Designing a minibinder against peptide methionine sulfoxide reductase MsrB

Target, MsrB: MARSSEEWKDKVKDKLDANQMNVCFGAGTEPPFTGKYWDHHEKGHYECTVCGQNLFDSNTKYDSGSGWPSFYDVVEKSNLKLEEDLSLGMRRVEVLCSNCGSHLGHVFEDGPQPTGLRYCINSASLQFVAEDGTRDEAEGGEGQEDTTSEGGQGSGGEY

Starting binder: QLRELTKEEMREFFLEVYREHPELMPEIVEIFEEGKVRSPAEIFYEYISEELREIYREFLRRNQ

Modelled complex:
Amino acid sequence: MARSSEEWKDKVKDKLDANQMNVCFGAGTEPPFTGKYWDHHEKGHYECTVCGQNLFDSNTKYDSGSGWPSFYDVVEKSNLKLEEDLSLGMRRVEVLCSNCGSHLGHVFEDGPQPTGLRYCINSASLQFVAEDGTRDEAEGGEGQEDTTSEGGQGSGGEY
Amino acid sequence: QLRELTKEEMREFFLEVYREHPELMPEIVEIFEEGKVRSPAEIFYEYISEELREIYREFLRRNQ
């Protein structure tokens, strides 16, 4: 039996900060150029920060200039749910995690080949996992220490 | 003419608008989400409301 959005919200309330909760469960949009991943270029993959479902591979990430992380493809189409969104006076297609219902962002048809698609995703909805299994530090009380594999190549540059 | 913001300046500016001018965030989201331009300086010079442009100019003055 799948967990409801309310059950997921309760499960992660001590792991996610207020901004992540607002984006994932309140359908908020983080300001452009402020998230962790809009200028992030490390190899690995991006999981739903709520449920851990694999969503995007770094190989499909590209610099769109929008100020949000952008991907031209999803790892598996069934991992996303698409819904029409008429908010803000705009006609957009909302992208949700199919497992937990977390709001991720929107998809547009102005992306590069091969798909022509641009998944414009909030960093607050994502958790990066490097090729060696290393996860970014989590906000809240539960995200530390579980991916201490052998040496990474470290590079500076966070935000 | 407006200069390019550093990454730190971009973060600071958009957090300031989000925090202090939330009513202007729909304009920002619409403009940047469309992905038609590559830098905030280009967008602010040509496409934004005068209110948002003045906020941007004051930000630049404080950070010169």

All structures and outcomes here are computed by a structure prediction model, and none has been tested experimentally.

Step 1 makes the binder mutations Val37→Pro and Tyr45→Glu, and predicted binding is stronger. Loop position 37 only grazes the target, at Gly65 before and Ser64 and Gly65 after, while position 45 in helix 3 makes no lasting contact either way. Proline may stiffen the loop, but the contacts don't explain the gain. This becomes the incumbent, the best design so far, on which new mutations are made.

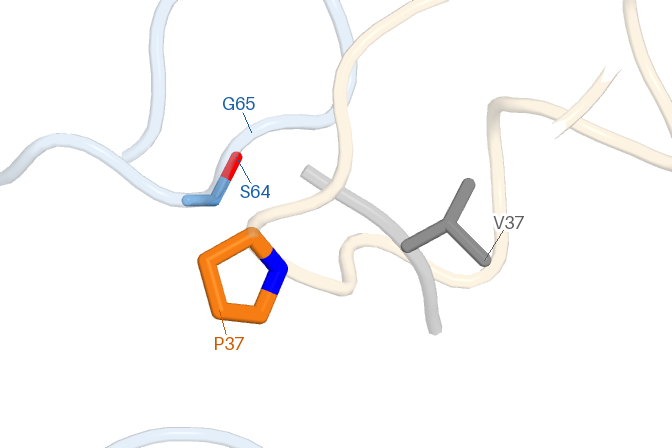
Val37→Pro near target Ser64 and Gly65, with the old binder overlaid on the new pose and the old side chain gray, the new one orange and target residues blue. Here and below, any dashes link polar atoms that lie close in one sampled model; the text counts only contacts that most of the models share.

Step 2 tries Arg11→Tyr in helix 1 and Met25→Glu in helix 2. The modelled interaction gets weaker. Tyrosine still rests on target Thr34, but glutamate gives up methionine's contact with target Pro31 and merely brushes Thr29. Losing that nonpolar contact may matter, as may losing arginine's charge. The incumbent stays.

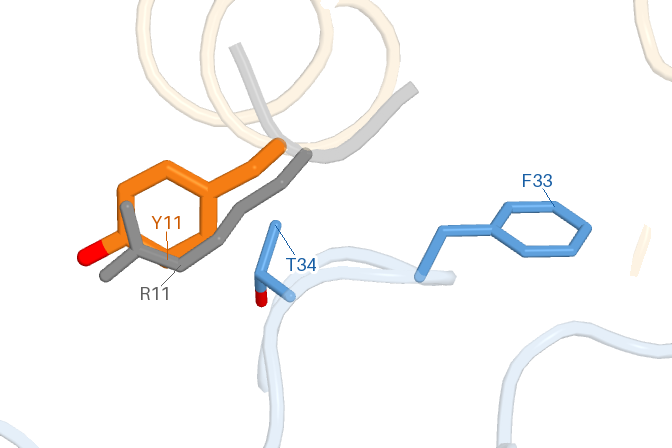
Arg11→Tyr beside target Phe33 and Thr34.

Step 3, Lys7→Tyr with Phe32→Arg, is predicted to diminish binding sharply. In helix 1, tyrosine lies against target Phe33 and Trp38 but cannot keep lysine's salt bridge to Asp39. In helix 2, arginine retains phenylalanine's target neighbours, Pro32, Phe33 and Trp68, and adds hydrogen bonds to the Gly65 and Ser66 backbone. Those may be poor compensation for putting a charge among nonpolar rings. Both mutations are dropped.

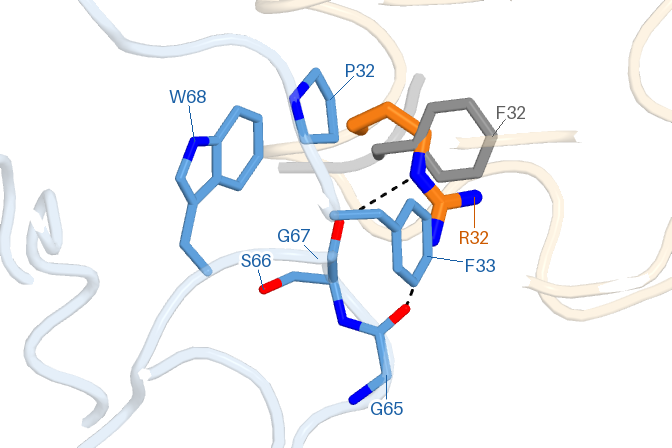
Phe32→Arg among target Pro32, Phe33, Gly65, Ser66 and Trp68.

Step 4 pairs Met10→Arg with Phe14→Leu in helix 1, and predicted binding is weaker. Methionine touches target Phe33 and Trp38, whereas arginine reaches only Phe33. Leucine keeps phenylalanine's contacts with target Pro32 and Phe33, but with a smaller side chain. Thinner nonpolar coverage is a plausible cause, and the incumbent holds.

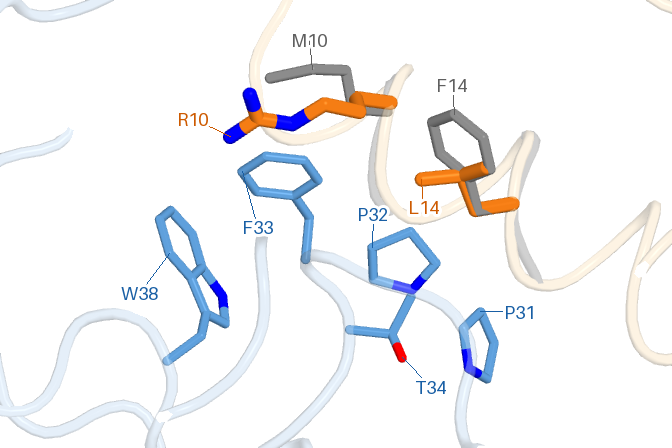
Phe14→Leu and Met10→Arg near target Pro32, Phe33 and Trp38, with the old binder overlaid on the new pose.

In step 5, Val29→Ile and Glu33→Leu in helix 2 are predicted to boost binding. Isoleucine meets the same target residues as valine, Thr29 and Trp68. Leucine forfeits glutamate's salt bridge to target Arg92 but nestles against Trp68, Phe108 and Cys120, keeping the backbone hydrogen bond to Arg118. This largely nonpolar pocket seems to suit a hydrocarbon side chain, though either mutation could supply the gain. Both enter the incumbent.

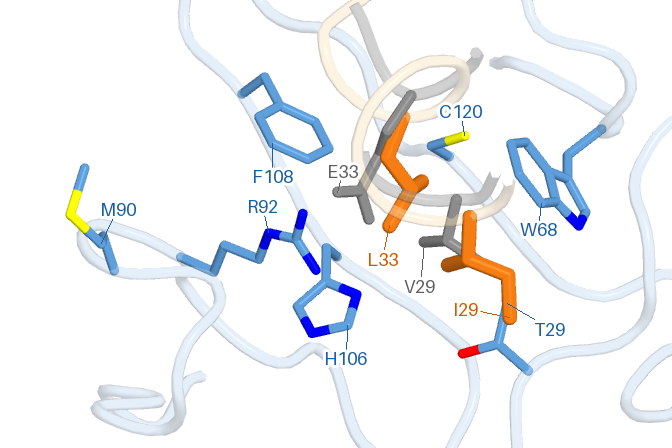
Glu33→Leu and Val29→Ile with target Thr29, Trp68, Arg92, Phe108 and Cys120.

Step 6 brings Leu15→Phe in helix 1 and Pro40→Ala in helix 3, and the modelled interaction gets much weaker. Phenylalanine sits on target Thr34 as leucine does, but alanine loses proline's contact with target Phe33. Proline's ring may both cover that aromatic side chain and shape this part of the binder. Even with a new salt bridge from binder Glu34 to target Arg92, the design is set aside.

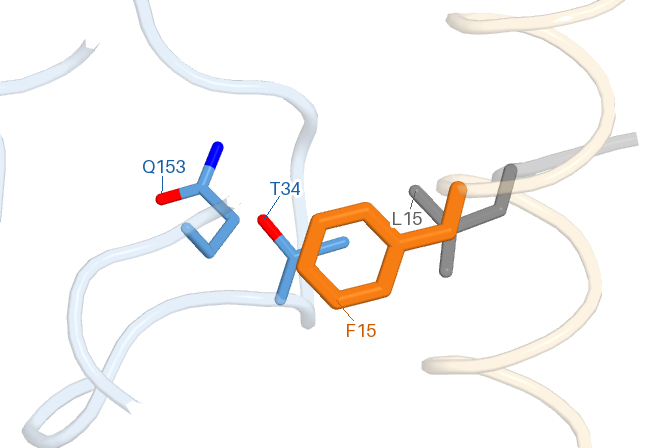
Leu15→Phe near target Thr34 and Gln153.

Step 7 combines Phe32→Ala with Pro40→Lys, a pair predicted to be very harmful. Alanine still touches target Pro32 and Trp68 but no longer reaches Phe33. Lysine does contact target Phe33, so simply touching it from position 40 appears insufficient. Binder Glu34 also loses its backbone hydrogen bond to target Arg118. Removing both rings probably loosens the fit, and neither mutation is kept.

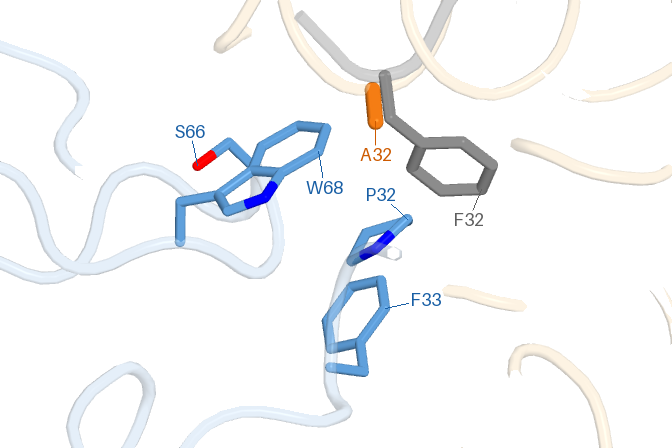
Phe32→Ala facing target Pro32, Phe33 and Trp68.

With Tyr18→Glu in helix 1 and Arg38→Lys in the loop, step 8 is predicted to be helpful. Glutamate lies against target Pro31 just as tyrosine does, so an aromatic ring seems unnecessary there. Lysine lacks even arginine's glancing contact with target Gly65. The contacts offer no clear reason for the improvement. This is the new incumbent.

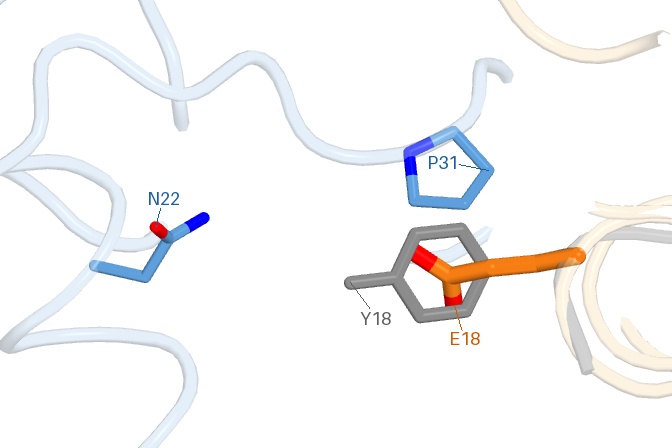
Tyr18→Glu near target Asn22 and Pro31.

Step 9 makes Arg11→Asp and Glu18→Lys, and predicted binding is far weaker. Arginine rests on target Thr34, while the short aspartate only skims Phe33 and Thr34. Lysine preserves the contact with target Pro31. Lost reach at position 11 could be responsible, but so could either charge reversal. The incumbent is unchanged.

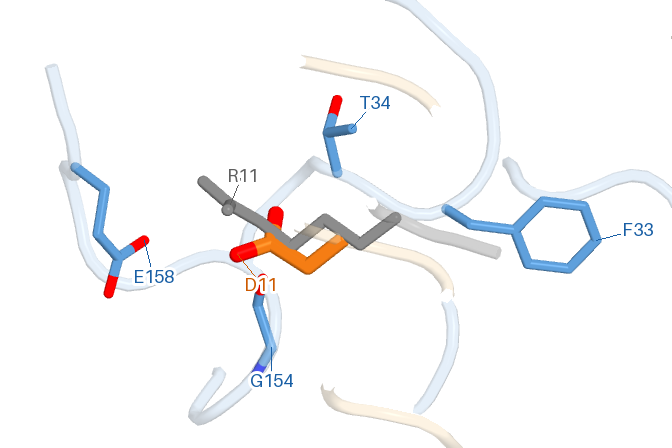
Arg11→Asp with target Phe33, Thr34, Gly154 and Glu158.

Step 10, Met10→Ile plus Gly35→Gln in the loop, is predicted to diminish binding greatly. Isoleucine keeps methionine's contacts with target Phe33 and Trp38. Glycine hardly meets target Asp110 and Arg118, whereas glutamine leans on Arg118 and hydrogen-bonds to it. These contacts don't account for the loss. Perhaps the loop needs glycine's backbone freedom, or branched isoleucine fits less well than flexible methionine. The pair is discarded.

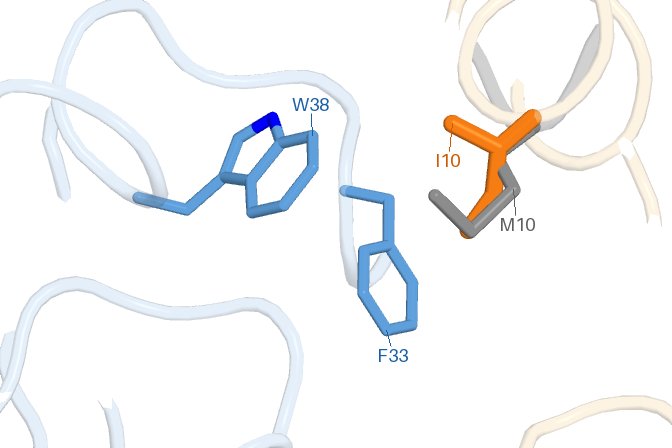
Met10→Ile against target Phe33 and Trp38.

For step 11, the mutations are Leu15→Asn and Glu30→Met, and the modelled interaction gets weaker. Asparagine stays on target Thr34 but offers a polar amide in place of leucine's hydrocarbon. In helix 2, methionine keeps glutamate's contact with target Leu88 and adds Met90. Any benefit there may be outweighed by a poorer match at position 15, or by the lost negative charge. The incumbent remains.

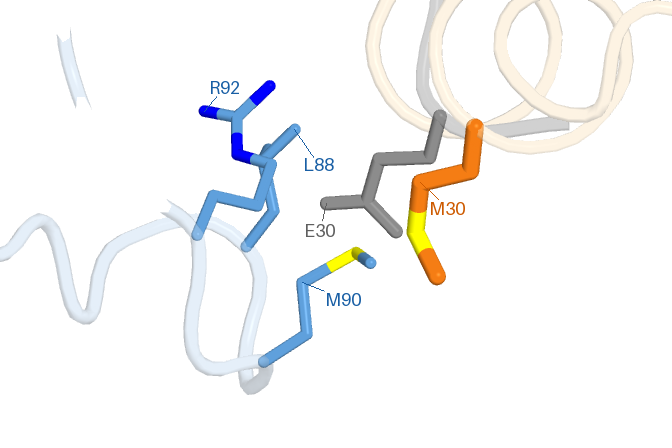
Glu30→Met near target Leu88, Met90 and Arg92.

Step 12 introduces Phe14→Ile and Leu33→Val. Predicted binding is much weaker. Position 14 shifts from target Pro32 and Phe33 to Pro31 and Thr34, and binder Met10 loses target Trp38. Valine retains leucine's contacts with target Trp68, Phe108 and Arg118. The rearranged helix 1 contacts look the likelier problem, although both new residues are beta-branched and less comfortable in helices. Neither carries forward.

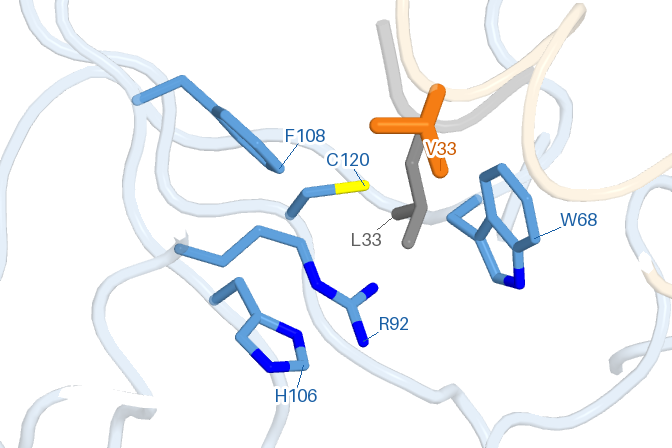
Leu33→Val among target Trp68, Arg92, His106, Phe108 and Cys120.

Step 13 tests Lys7→Ile with Arg11→Leu, which is predicted to be severely harmful. In the incumbent, lysine touches target Trp38 and forms a salt bridge with Asp39, while arginine lies on Thr34. The model cannot place the mutant reliably, so its contacts can't be interpreted. The long, positive side chains may help position helix 1, and the incumbent keeps them.

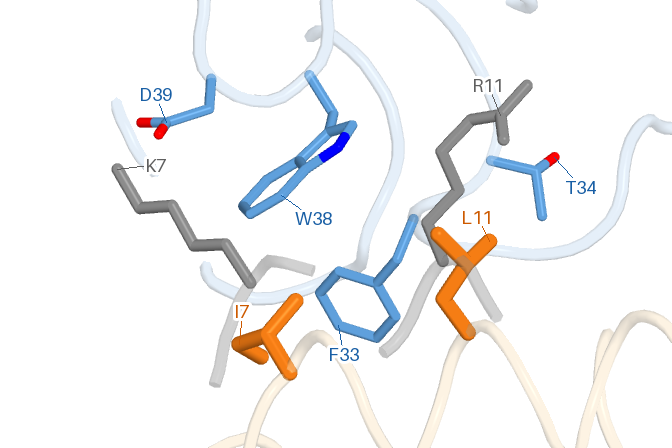
Lys7→Ile and Arg11→Leu with target Phe33, Thr34, Trp38 and Asp39.

In step 14, Leu33→Gly and Gly35→Leu make the modelled interaction far weaker. Glycine keeps the backbone hydrogen bond to target Arg118 but has no side chain to offer Trp68 and Phe108. Leucine at 35 presses against target Ser64, Asp110 and Arg118. An emptied pocket is a likely cost, and, as with glutamine, extra contact from position 35 doesn't rescue the design. It is dropped.

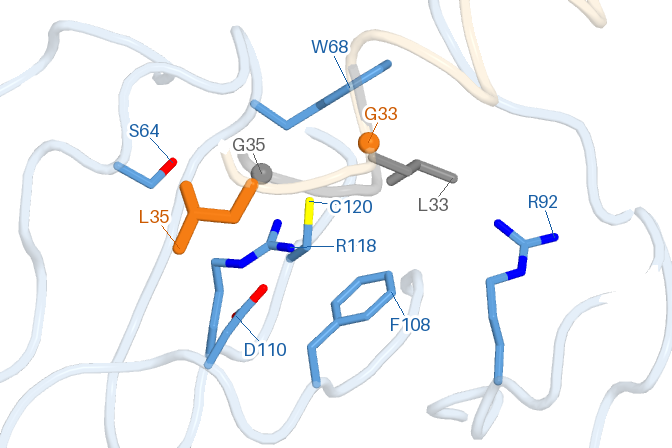
Leu33→Gly and Gly35→Leu with target Ser64, Trp68, Phe108, Asp110 and Arg118.

Step 15 uses Lys7→Gly and Arg11→Ile, and predicted binding falls steeply. Glycine loses lysine's hold on target Trp38 and Asp39, isoleucine only grazes Phe33 and Thr34, and binder Met10 parts from target Trp38. This suggests that the end of helix 1 comes loose. The incumbent stands.

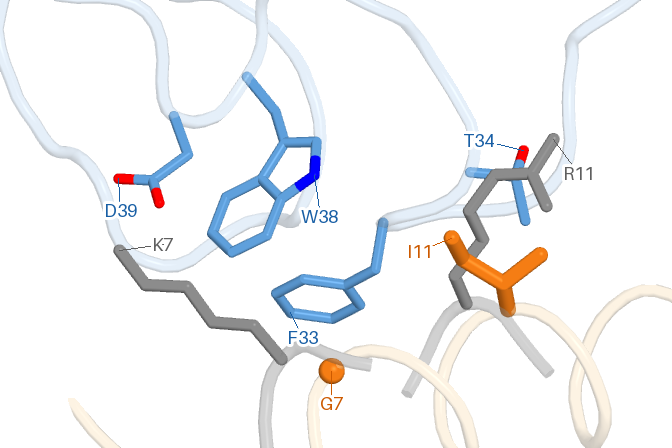
Arg11→Ile and Lys7→Gly near target Phe33, Thr34, Trp38 and Asp39.

Step 16 combines Arg11→Tyr with Leu33→Val, and is predicted to diminish binding. Tyrosine maintains contact with target Thr34, and valine with Trp68, Phe108 and Arg118, so the contacts leave the loss unexplained. Valine may fill the pocket less fully. The drop is milder than in step 12, which shares Leu33→Val, suggesting that Phe14→Ile costs more than Arg11→Tyr. Both mutations are left behind.

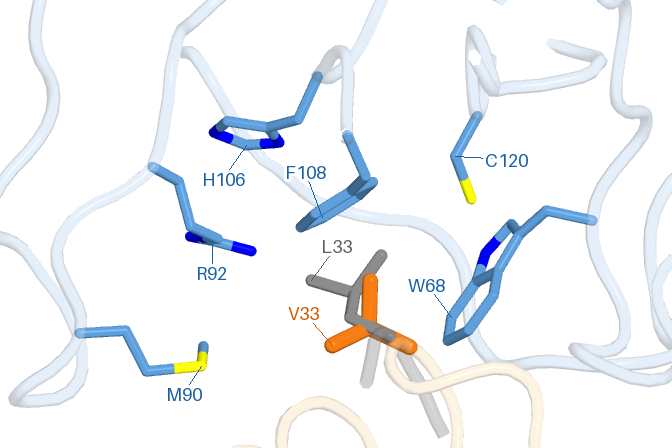
Leu33→Val beside target Trp68, Met90, Arg92, Phe108 and Cys120.

Step 17 makes Phe14→Tyr and Pro40→Arg, and the modelled interaction gets much weaker. Tyrosine keeps phenylalanine's contacts with target Pro32 and Phe33, while arginine loses proline's contact with Phe33 and finds no stable replacement. Every replacement of binder Pro40 accompanies a large loss, which implicates the proline, though tyrosine's hydroxyl could also contribute. The incumbent stays.

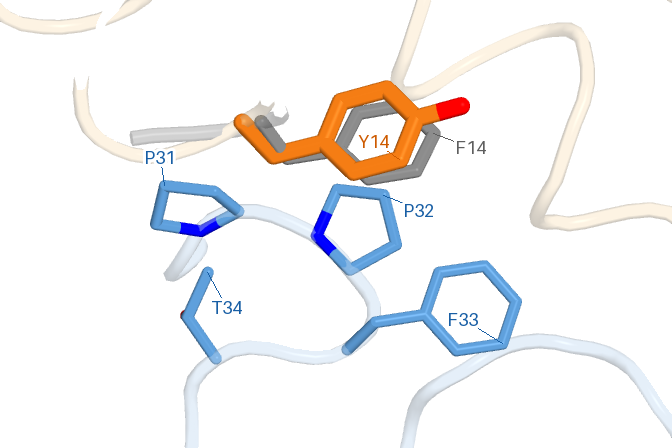
Phe14→Tyr against target Pro31, Pro32, Phe33 and Thr34.

The best design overall comes from step 8 and carries Tyr18→Glu, Val29→Ile, Glu33→Leu, Val37→Pro, Arg38→Lys and Tyr45→Glu. Its predicted binding is far stronger than the starting binder's, and its interface is modelled with confidence.

Final binder: QLRELTKEEMREFFLEVEREHPELMPEIIEIFLEGKPKSPAEIFEEYISEELREIYREFLRRNQ

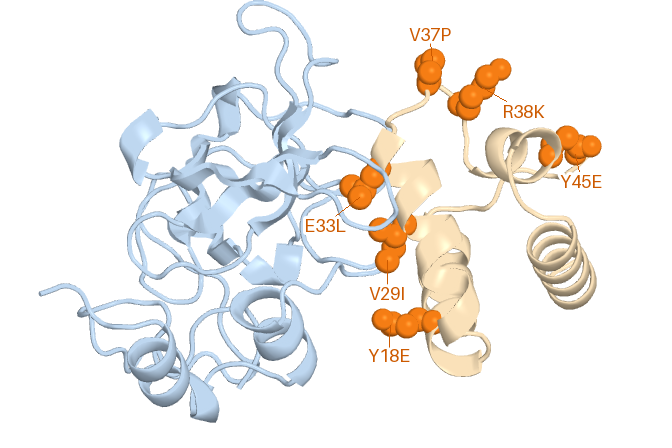
The whole final complex, with the target pale blue, the binder pale orange and side chains that differ from the start as orange spheres.

Since all mutations come in pairs, preferences at single positions are inferences. The predictions favor close nonpolar coverage of the target's Pro31–Thr34 loop and nearby Trp38 and Trp68. On the binder, that means phenylalanines at 14 and 32, methionine at 10 and proline at 40 around target Phe33, supported by Leu15, Met25, Ile28 and Ile29. They favor leucine at binder position 33 against target Trp68 and Phe108, with the backbone at 33 and 34 hydrogen-bonding to target Arg118.

At the edges, they favor long, positive side chains on the binder, with Lys7 pairing with target Asp39 and Arg11 lying on target Thr34, along with glutamate at 18 and glycine at 35. They disfavor shrinking the nonpolar anchors or making them charged, replacing binder Pro40, and adding a side chain at 35, even when it makes new contacts.